Interviewer: The target is Mpv17-like protein 2 from Rhabditomorpha: MLNCARNFLARHLLLTNVGTSCAQIGTADIIQQHINGDVDREGWDWRRTCRMAAIGLVMAPSLHCFYRVLDTRKFKGSKNFRVLKKLAWDTSFIPFFSCTFITVGAIYEGKSLQAAFAEYRRKMWHIWKVDFTLWPPAQLINFYFLPPALRVVYVNLVSLLYNCIMSYIKNNELHHTSH

The starting minibinder is: SRAARILALILAQLILDTDVAAAHVKYERKKAKKKGKLDPDEEDEFERNERILDELSAIVVRILRAVLRAQ

Predicted structure:
């Protein structure tokens, strides 16, 4: 098997995944700006949208590598048992991807690595509540009920919702004055 | 309205994602066929997946057009 052909196919798929991820995160940020009413009052902050979209430059390669590794694992047993094993793997890596999202976003804002991790630590509990509420049920539906043709589209739709929530968390200091 | 703009953005992203998925399925089918490794069952699976994604994209485009006309 030729390494050049394999690398070309992987690079081609990777470039597509990066573009789609950037588009998704950017679109989610535009939606979030509309939800907050910011577009109607202050106009569209396109610079924020570009910084958010650029997170896809890191997130997509990370996800690509993760799922290639997951694809090499064989899960044995009944359909329910295989689904549960896949879900456990997916759930185990949730904190890594959420940390990457926030820290990369903070670095694009010009913050130091220390400031990026400090921001993640402040927001960590809100992010983990969303991650562990949203992704396990969504992935159970995906793995158990969906035909292969629709799985990618379904995950991308759930990811759009997730990225809207992440845009809110990233771009709003969670106010504690109502505490 | 704000709700219509949000819905239009969601639908536009869904169209993009669906069309990208369909393009990938078409590319993989052509690649497998060129290598001569595609049996009839696998070719039927690719055709079914392509058809599902194309139909979904067409439906979402029609919904998006309806949303935009209502504005």
């Amino acid at each position: 098997m030729l390494n050049c052909a394999r690398n070309f196919l992987a690079r081609h798929l990777l470039l597509t995944n990066v573009g789609t991820s950037c588009a998704q995160i950017g679109t989610a940020d535009i939606i979030q700006q509309h939800i907050n009413g910011d577009v109607d009052r202050e106009g569209w902050d396109w610079r924020r949208t570009c910084r958010m979209a650029a997170i896809g430059l890191v997130m997509a390669p990370s996800l690509h590598c993760f799922y290639r590794v997951l694809d090499t694992r064989k899960f044995k047993g009944s359909k329910n048992f295989r689904v549960l094993k896949k879900l456990a793997w997916d759930t185990s890596f949730i904190p890594f991807f959420s940390c990457t999202f926030i820290t990369v976003g903070a670095i694009y804002e010009g913050k130091s690595l220390q400031a990026a991790f400090a921001e993640y630590r402040r927001k960590m509990w809100h992010i983990w509540k969303v991650d562990f509420t949203l992704w396990p049920p969504a992935q159970l539906i995906n793995f158990y009920f969906l035909p292969p043709a629709l799985r990618v589209v379904y995950v991308n739709l759930v990811s759009l919702l997730y990225n809207c929530i992440m845009s809110y968390i990233k771009n709003n200091e969670l106010h504690h004055t109502s505490h | 309205s704000r709700a219509a703009r949000i819905l239009a953005l969601i639908l536009a992203q869904l169209i993009l994602d669906t069309d990208v998925a369909a393009a990938h399925v078409k590319y993989e089918r052509k690649k497998a066929k060129k290598k001569g490794k595609l049996d009839p069952d696998e070719e039927d699976e690719f055709e079914r997946n392509e058809r599902i994604l194309d139909e979904l994209s067409a439906i979402v485009v029609r919904i998006l057009r309806a949303v935009l006309r209502a504005q």

Designer: All structures and binding outcomes here are predictions, untested by experiment.

Interviewer: What does L9Q+Q13M do to the binder? Leu9 touches target Ile30 and Ile31, while Gln13 meets target Gln24 and Leu160 and hydrogen-bonds to Thr27.

Designer: It is predicted to diminish binding. Gln9 loses target Ile30, and Met13 adds target Ala23 but gives up the hydrogen bond. Either swap could mismatch the polarity of its surroundings.

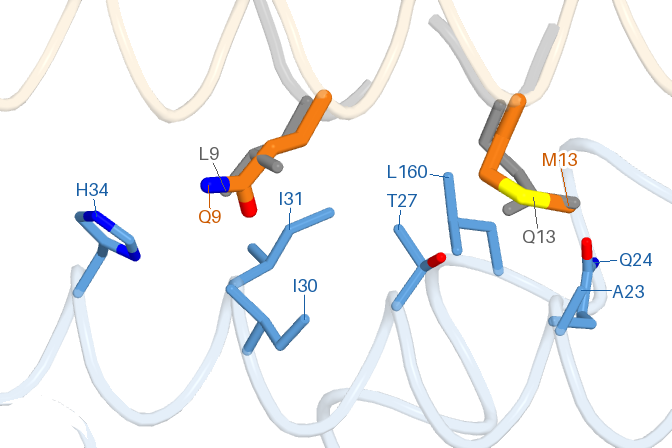
L9Q+Q13M near target Thr27, Ile30 and Ile31, with old side chains gray, new ones orange and target residues blue. Dashes in these pictures mark polar contacts in a single prediction; a bond that most other predictions lack is treated as absent in the text.

Interviewer: And R2H+L9N? Arg2 rests against target His34, and Leu9 against those isoleucines.

Designer: This variant ranks far lower. It cannot be placed reliably on the target, so there are no contacts to explain why.

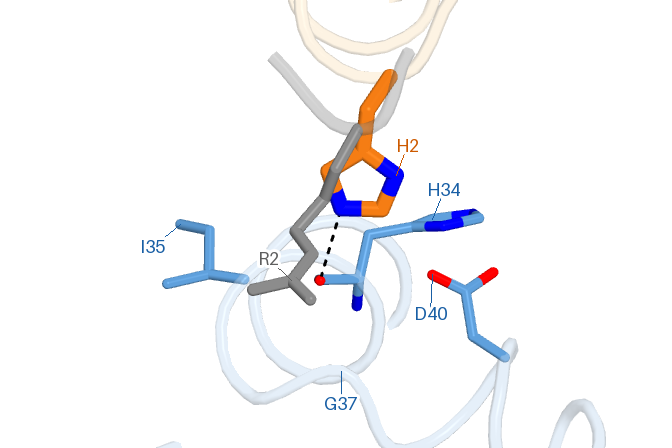
R2H near target His34 and Asp40.

Interviewer: What about I10V+A21S, where Ile10 touches target Leu160 and Ala21 grazes target Val153?

Designer: The ranking holds steady. Val10 still reaches target Leu160, and Ser21 makes only glancing contacts.

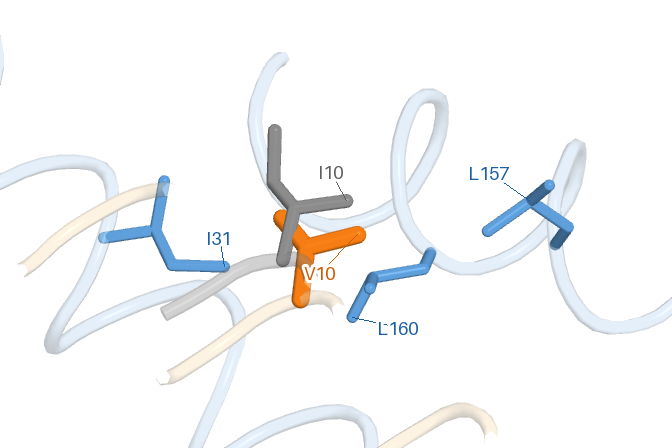
I10V near target Leu157 and Leu160.

Interviewer: In L9I+K31G, Leu9 starts beside target Ile30 and Ile31, and Lys31 has no lasting partner. What happens?

Designer: The modelled interface deteriorates. Ile9 keeps only target Ile31. Its branching near the backbone may fit poorly, or glycine may loosen the binder's first helix.

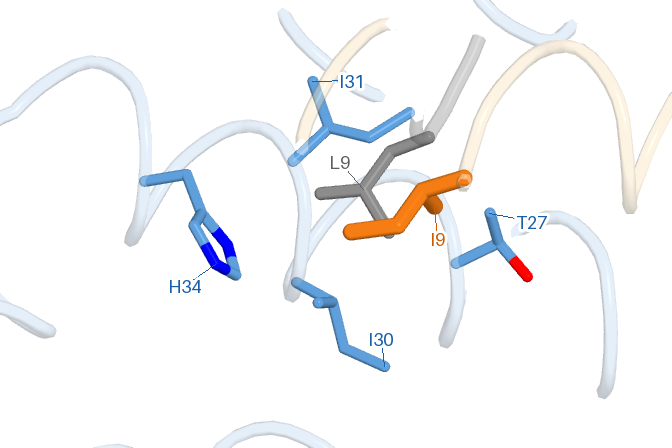
L9I near target Ile30 and Ile31.

Interviewer: How about D17Y+H24Q? Asp17 hydrogen-bonds to target Gln24 and touches Asn156, while binder His24 meets target Leu13.

Designer: The pair is predicted to boost binding, and this variant becomes the parent sequence. Tyr17 keeps the hydrogen bond and lies against target Thr20, Gln24, Val153, Asn156 and Leu157. Binder Gln24 meets target Val152, and several other contacts rearrange. The ring probably covers surface that aspartate leaves open, though neither swap is tested alone.

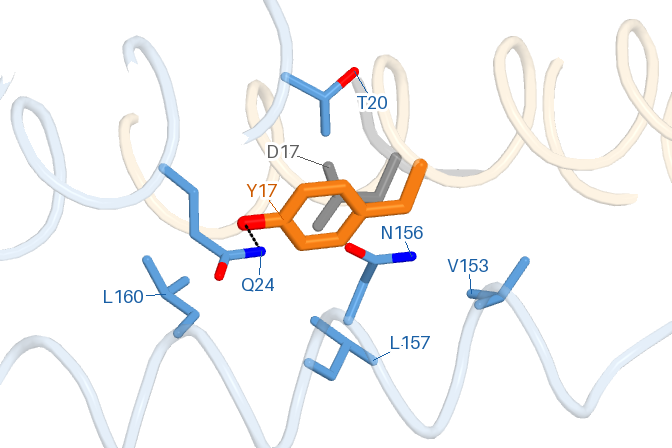
D17Y among target Thr20, Gln24, Val153, Asn156 and Leu157.

Interviewer: What follows from R5H+Y17I? Besides replacing that ring, it changes Arg5, which hydrogen-bonds to target His34 and forms a salt bridge with Asp40.

Designer: It is predicted to impair binding severely. His5 merely touches target His34, and Ile17 retains only target Asn156. Losing the charge pair and the ring's coverage probably both matter.

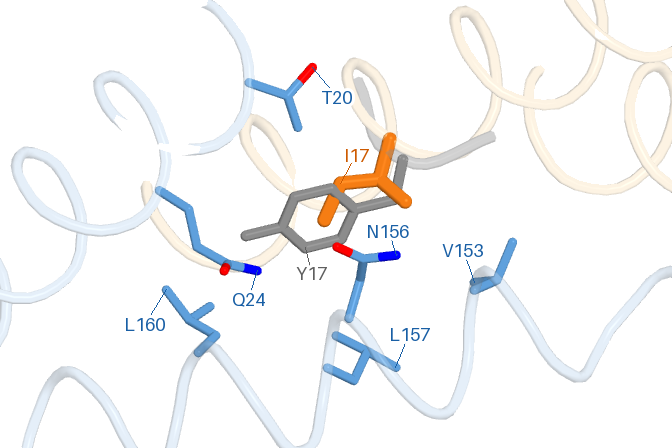
Y17I near target Gln24, Val153 and Asn156.

Interviewer: And K30R+A66R? Lys30 sits near the like-charged target Arg11, and Ala66 has no regular contact.

Designer: Predicted binding is about the same. Neither new arginine settles against the target, and the parent sequence stays.

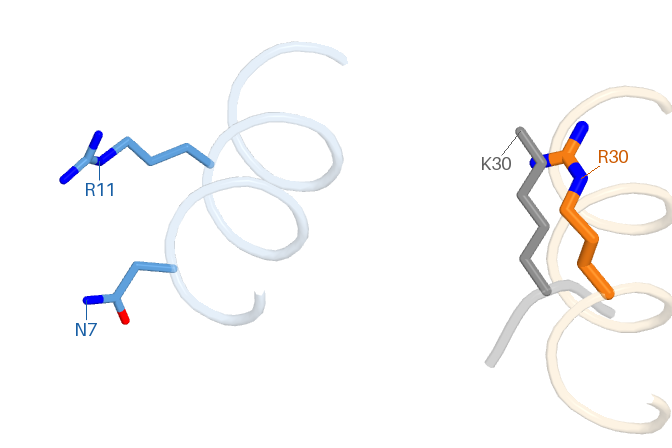
K30R near target Asn7 and Arg11.

Interviewer: Y17V+I52L changes the tyrosine beside target Gln24, along with Ile52, which touches target Ala149 and Leu150. How does it fare?

Designer: It is computed to be unfavorable. Val17 reaches only target Val153 and Asn156, and Leu52 has no consistent partner. Valine seems too short to span the site, and the second helix's lost contacts may add to the cost.

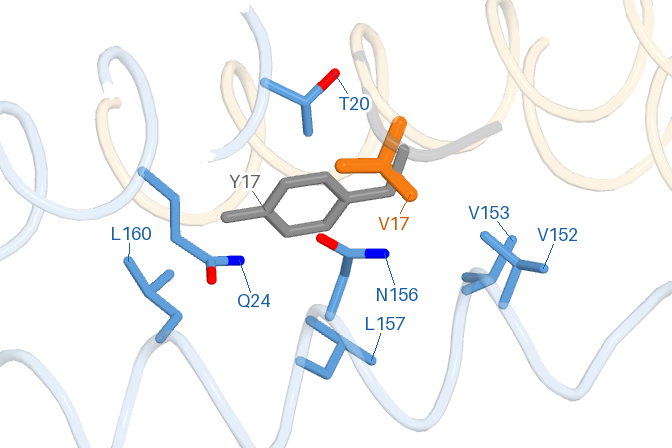
Y17V near target Gln24, Val153 and Asn156.

Interviewer: What about D19N+S57F? Asp19 forms a salt bridge with target Arg6, while Ser57 has no stable contact.

Designer: The modelled interface improves, and both swaps join the parent sequence. Asn19 hydrogen-bonds to target Arg6, and Phe57 rests against target Leu2. A new hydrophobic contact alongside a retained polar link could explain it, but their shares cannot be separated.

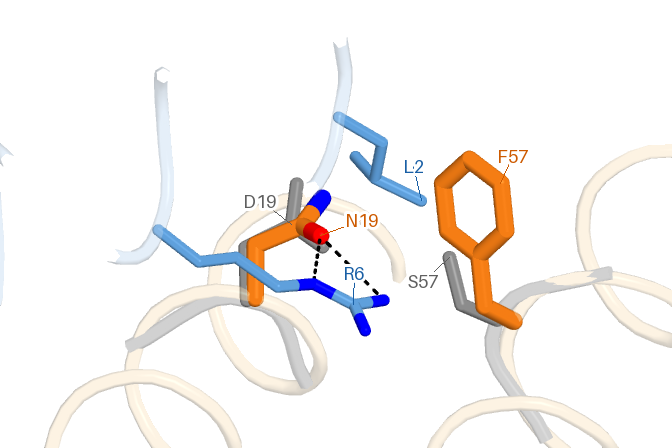
D19N+S57F near target Leu2 and Arg6.

Interviewer: And L9M+K37E? Leu9 now touches target Thr27, Ile30 and Ile31, and Lys37 sits unengaged in the binder's loop.

Designer: The result is computed to be neutral. Met9 keeps both target isoleucines and trades Thr27 for His34, suggesting that a flexible hydrophobic chain can stand in for leucine.

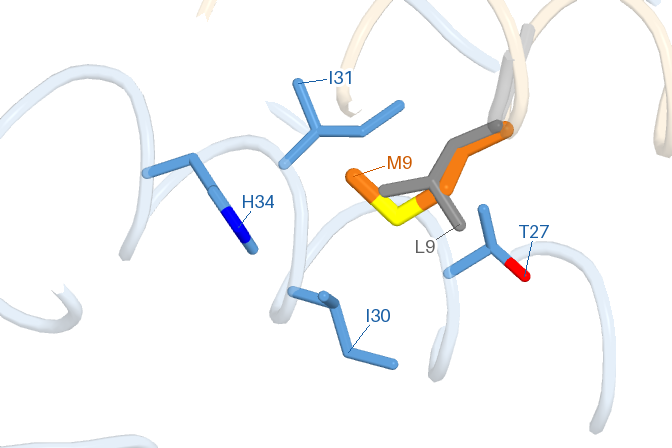
L9M near target Ile30, Ile31 and His34.

Interviewer: What of K26I+E50M, where Lys26 leans on target Arg6 and Glu50 lacks a regular partner?

Designer: It ranks level with the parent sequence. Ile26 touches target Arg6 and Ala10, and Met50 brushes that arginine. The added contacts bring no evident gain.

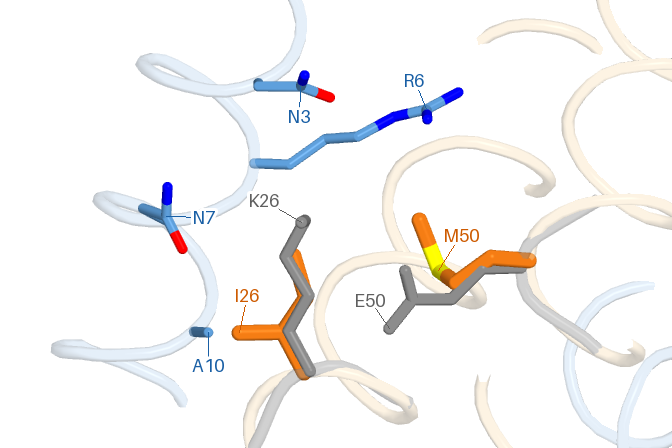
K26I+E50M near target Arg6 and Ala10.

Interviewer: Suppose we take L9M+K26I, changing the leucine by the target's isoleucines and the lysine by its Arg6?

Designer: Predicted binding hardly moves. Both positions keep their partners, with Met9 adding target His34 and Ile26 adding target Ala10. Touching more residues need not raise the ranking.

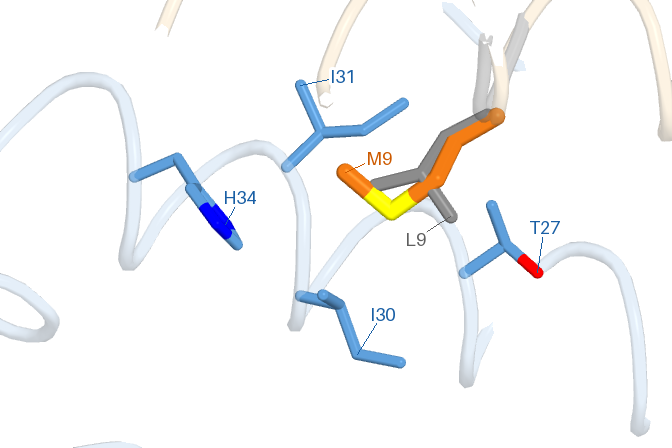
L9M beside target Thr27, Ile30, Ile31 and His34.

Interviewer: How does V20T+V61T do? Val20 touches target Thr16, and Val61 has no persistent contact.

Designer: It makes no appreciable difference. Binder Thr20 hydrogen-bonds to the target's own Thr20, perhaps offsetting the lost valine contact.

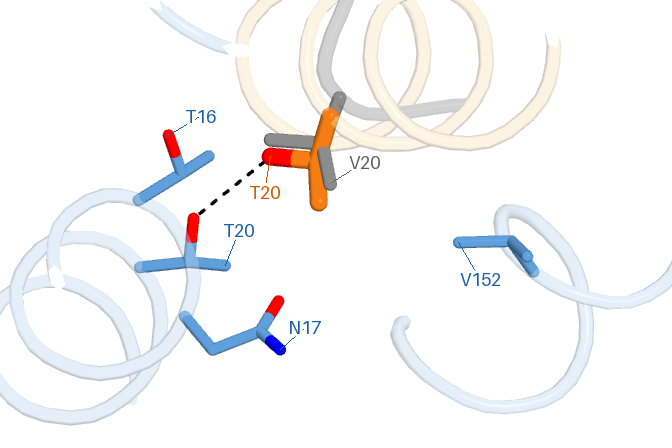
V20T near target Thr16 and Thr20.

Interviewer: And K26I+K30R, with Lys26 against target Arg6 and Lys30 just skimming target Asn7?

Designer: The ranking is essentially unchanged. Ile26 adds target Ala10, and Arg30 hydrogen-bonds to target Asn7 but sits near the positive Arg11. Binder Arg2 also loses its hydrogen bond to the backbone of target His34, so gains and losses may cancel.

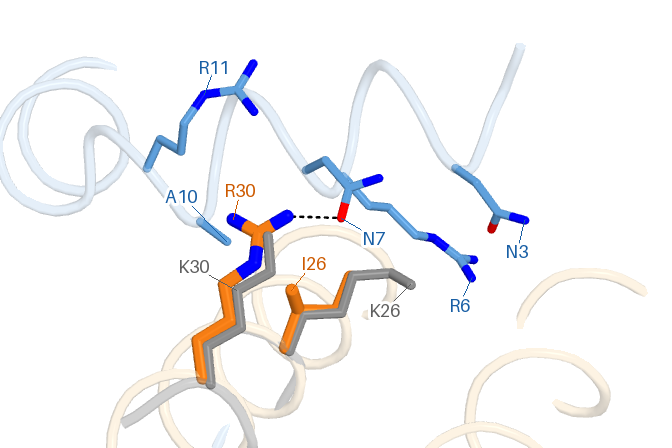
K26I+K30R near target Arg6, Asn7, Ala10 and Arg11.

Interviewer: What about L9M+K30R, starting from those same contacts with the target's isoleucines and Asn7?

Designer: This too is computed to be neutral. Met9 touches target Ile30, Ile31 and His34, apparently preserving the hydrophobic fit. Arg30 lies near target Arg11, this time without the hydrogen bond.

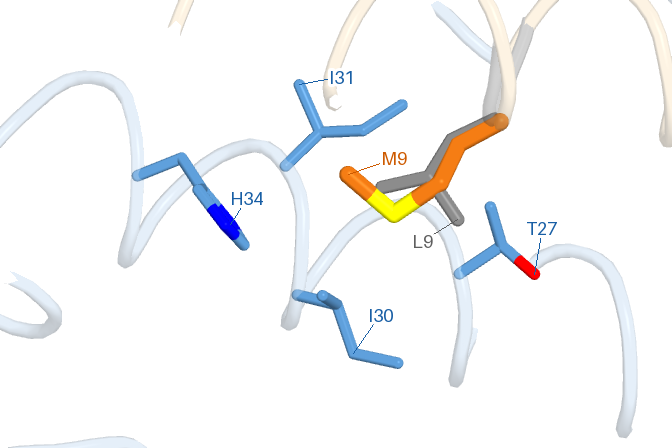
L9M alongside target Ile30, Ile31 and His34.

Interviewer: In Q13N+Y17V, Gln13 starts hydrogen-bonded to target Thr27, and Tyr17 to target Gln24. What is predicted?

Designer: The modelled interface deteriorates sharply. Both bonds disappear, leaving Asn13 on target Leu160 and Val17 on target Val153 and Asn156. The shorter side chains probably cannot reach across the site.

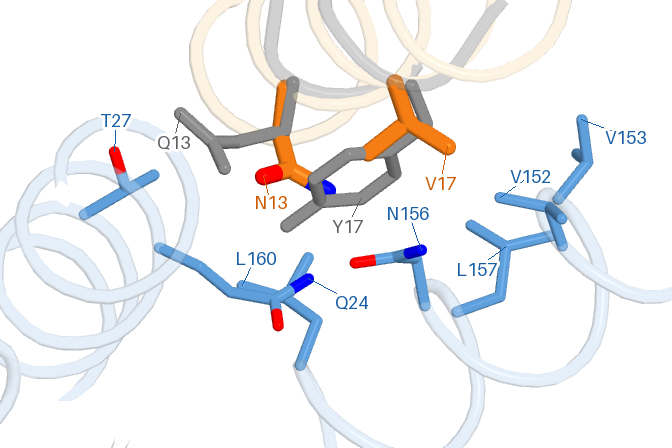
Q13N+Y17V near target Gln24, Thr27, Asn156 and Leu160.

Interviewer: And L9M+L16Q? Leu9 meets target Thr27 and the isoleucines, and Leu16 lies against target Thr20.

Designer: It ranks about the same. Met9 holds both isoleucines, and Gln16 hydrogen-bonds to target Thr20. Threonine offers both a methyl and a hydroxyl, which may let it accept either partner.

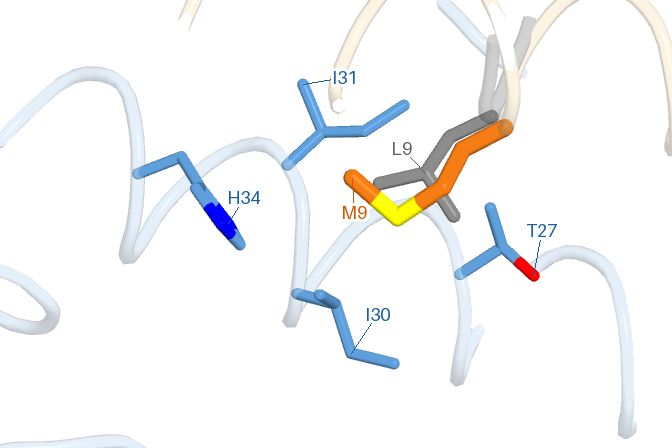
L9M near target Thr27, Ile30 and Ile31.

Interviewer: What happens with Q13H+Y17S? Gln13 touches target Thr27 and Leu160, and Tyr17 spans from target Thr20 across to Leu157.

Designer: It is predicted to impair binding. His13 hydrogen-bonds to target Gln24 instead of Thr27, and Ser17 contacts only target Asn156, also with a hydrogen bond. These bonds apparently cannot make up for the lost contacts.

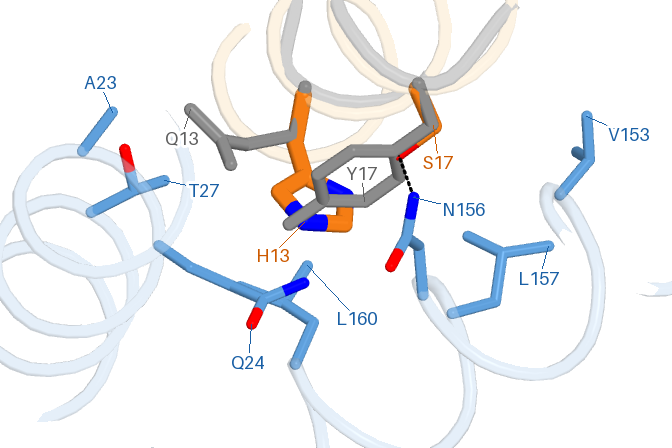
Q13H+Y17S near target Gln24, Thr27 and Asn156.

Interviewer: Which design ranks highest overall?

Designer: The one carrying D17Y+D19N+H24Q+S57F, which ranks higher than the start and has a confidently predicted interface: SRAARILALILAQLILYTNVAAAQVKYERKKAKKKGKLDPDEEDEFERNERILDELFAIVVRILRAVLRAQ

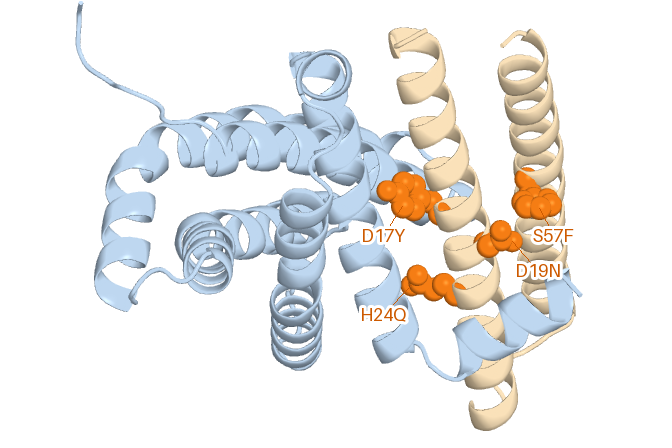
The final complex, with the target pale blue, the binder pale orange and side chains that differ from the start as orange spheres.

Interviewer: So what does this target want from a binder?

Designer: The predictions favor tyrosine at binder position 17, covering target Thr20, Val153, Asn156 and Leu157 while hydrogen-bonding to Gln24. Along the same binder helix, they favor glutamine at 13 reaching target Thr27, leucine or methionine at 9 against target Ile30 and Ile31, and arginines at 2 and 5 near target His34 and Asp40. The best design also has binder Asn19 bonded to target Arg6, with Ile52 and Phe57 on the second helix meeting target Leu150 and Leu2, respectively.

Binder positions 16, 20, 26 and 30 tolerate the swaps tried, without clear gain. The predictions disfavor smaller residues at 17, polar residues or isoleucine at 9, and giving up the hydrogen bond from 13 to target Thr27. Because the swaps all come in pairs, each single-position preference remains an inference.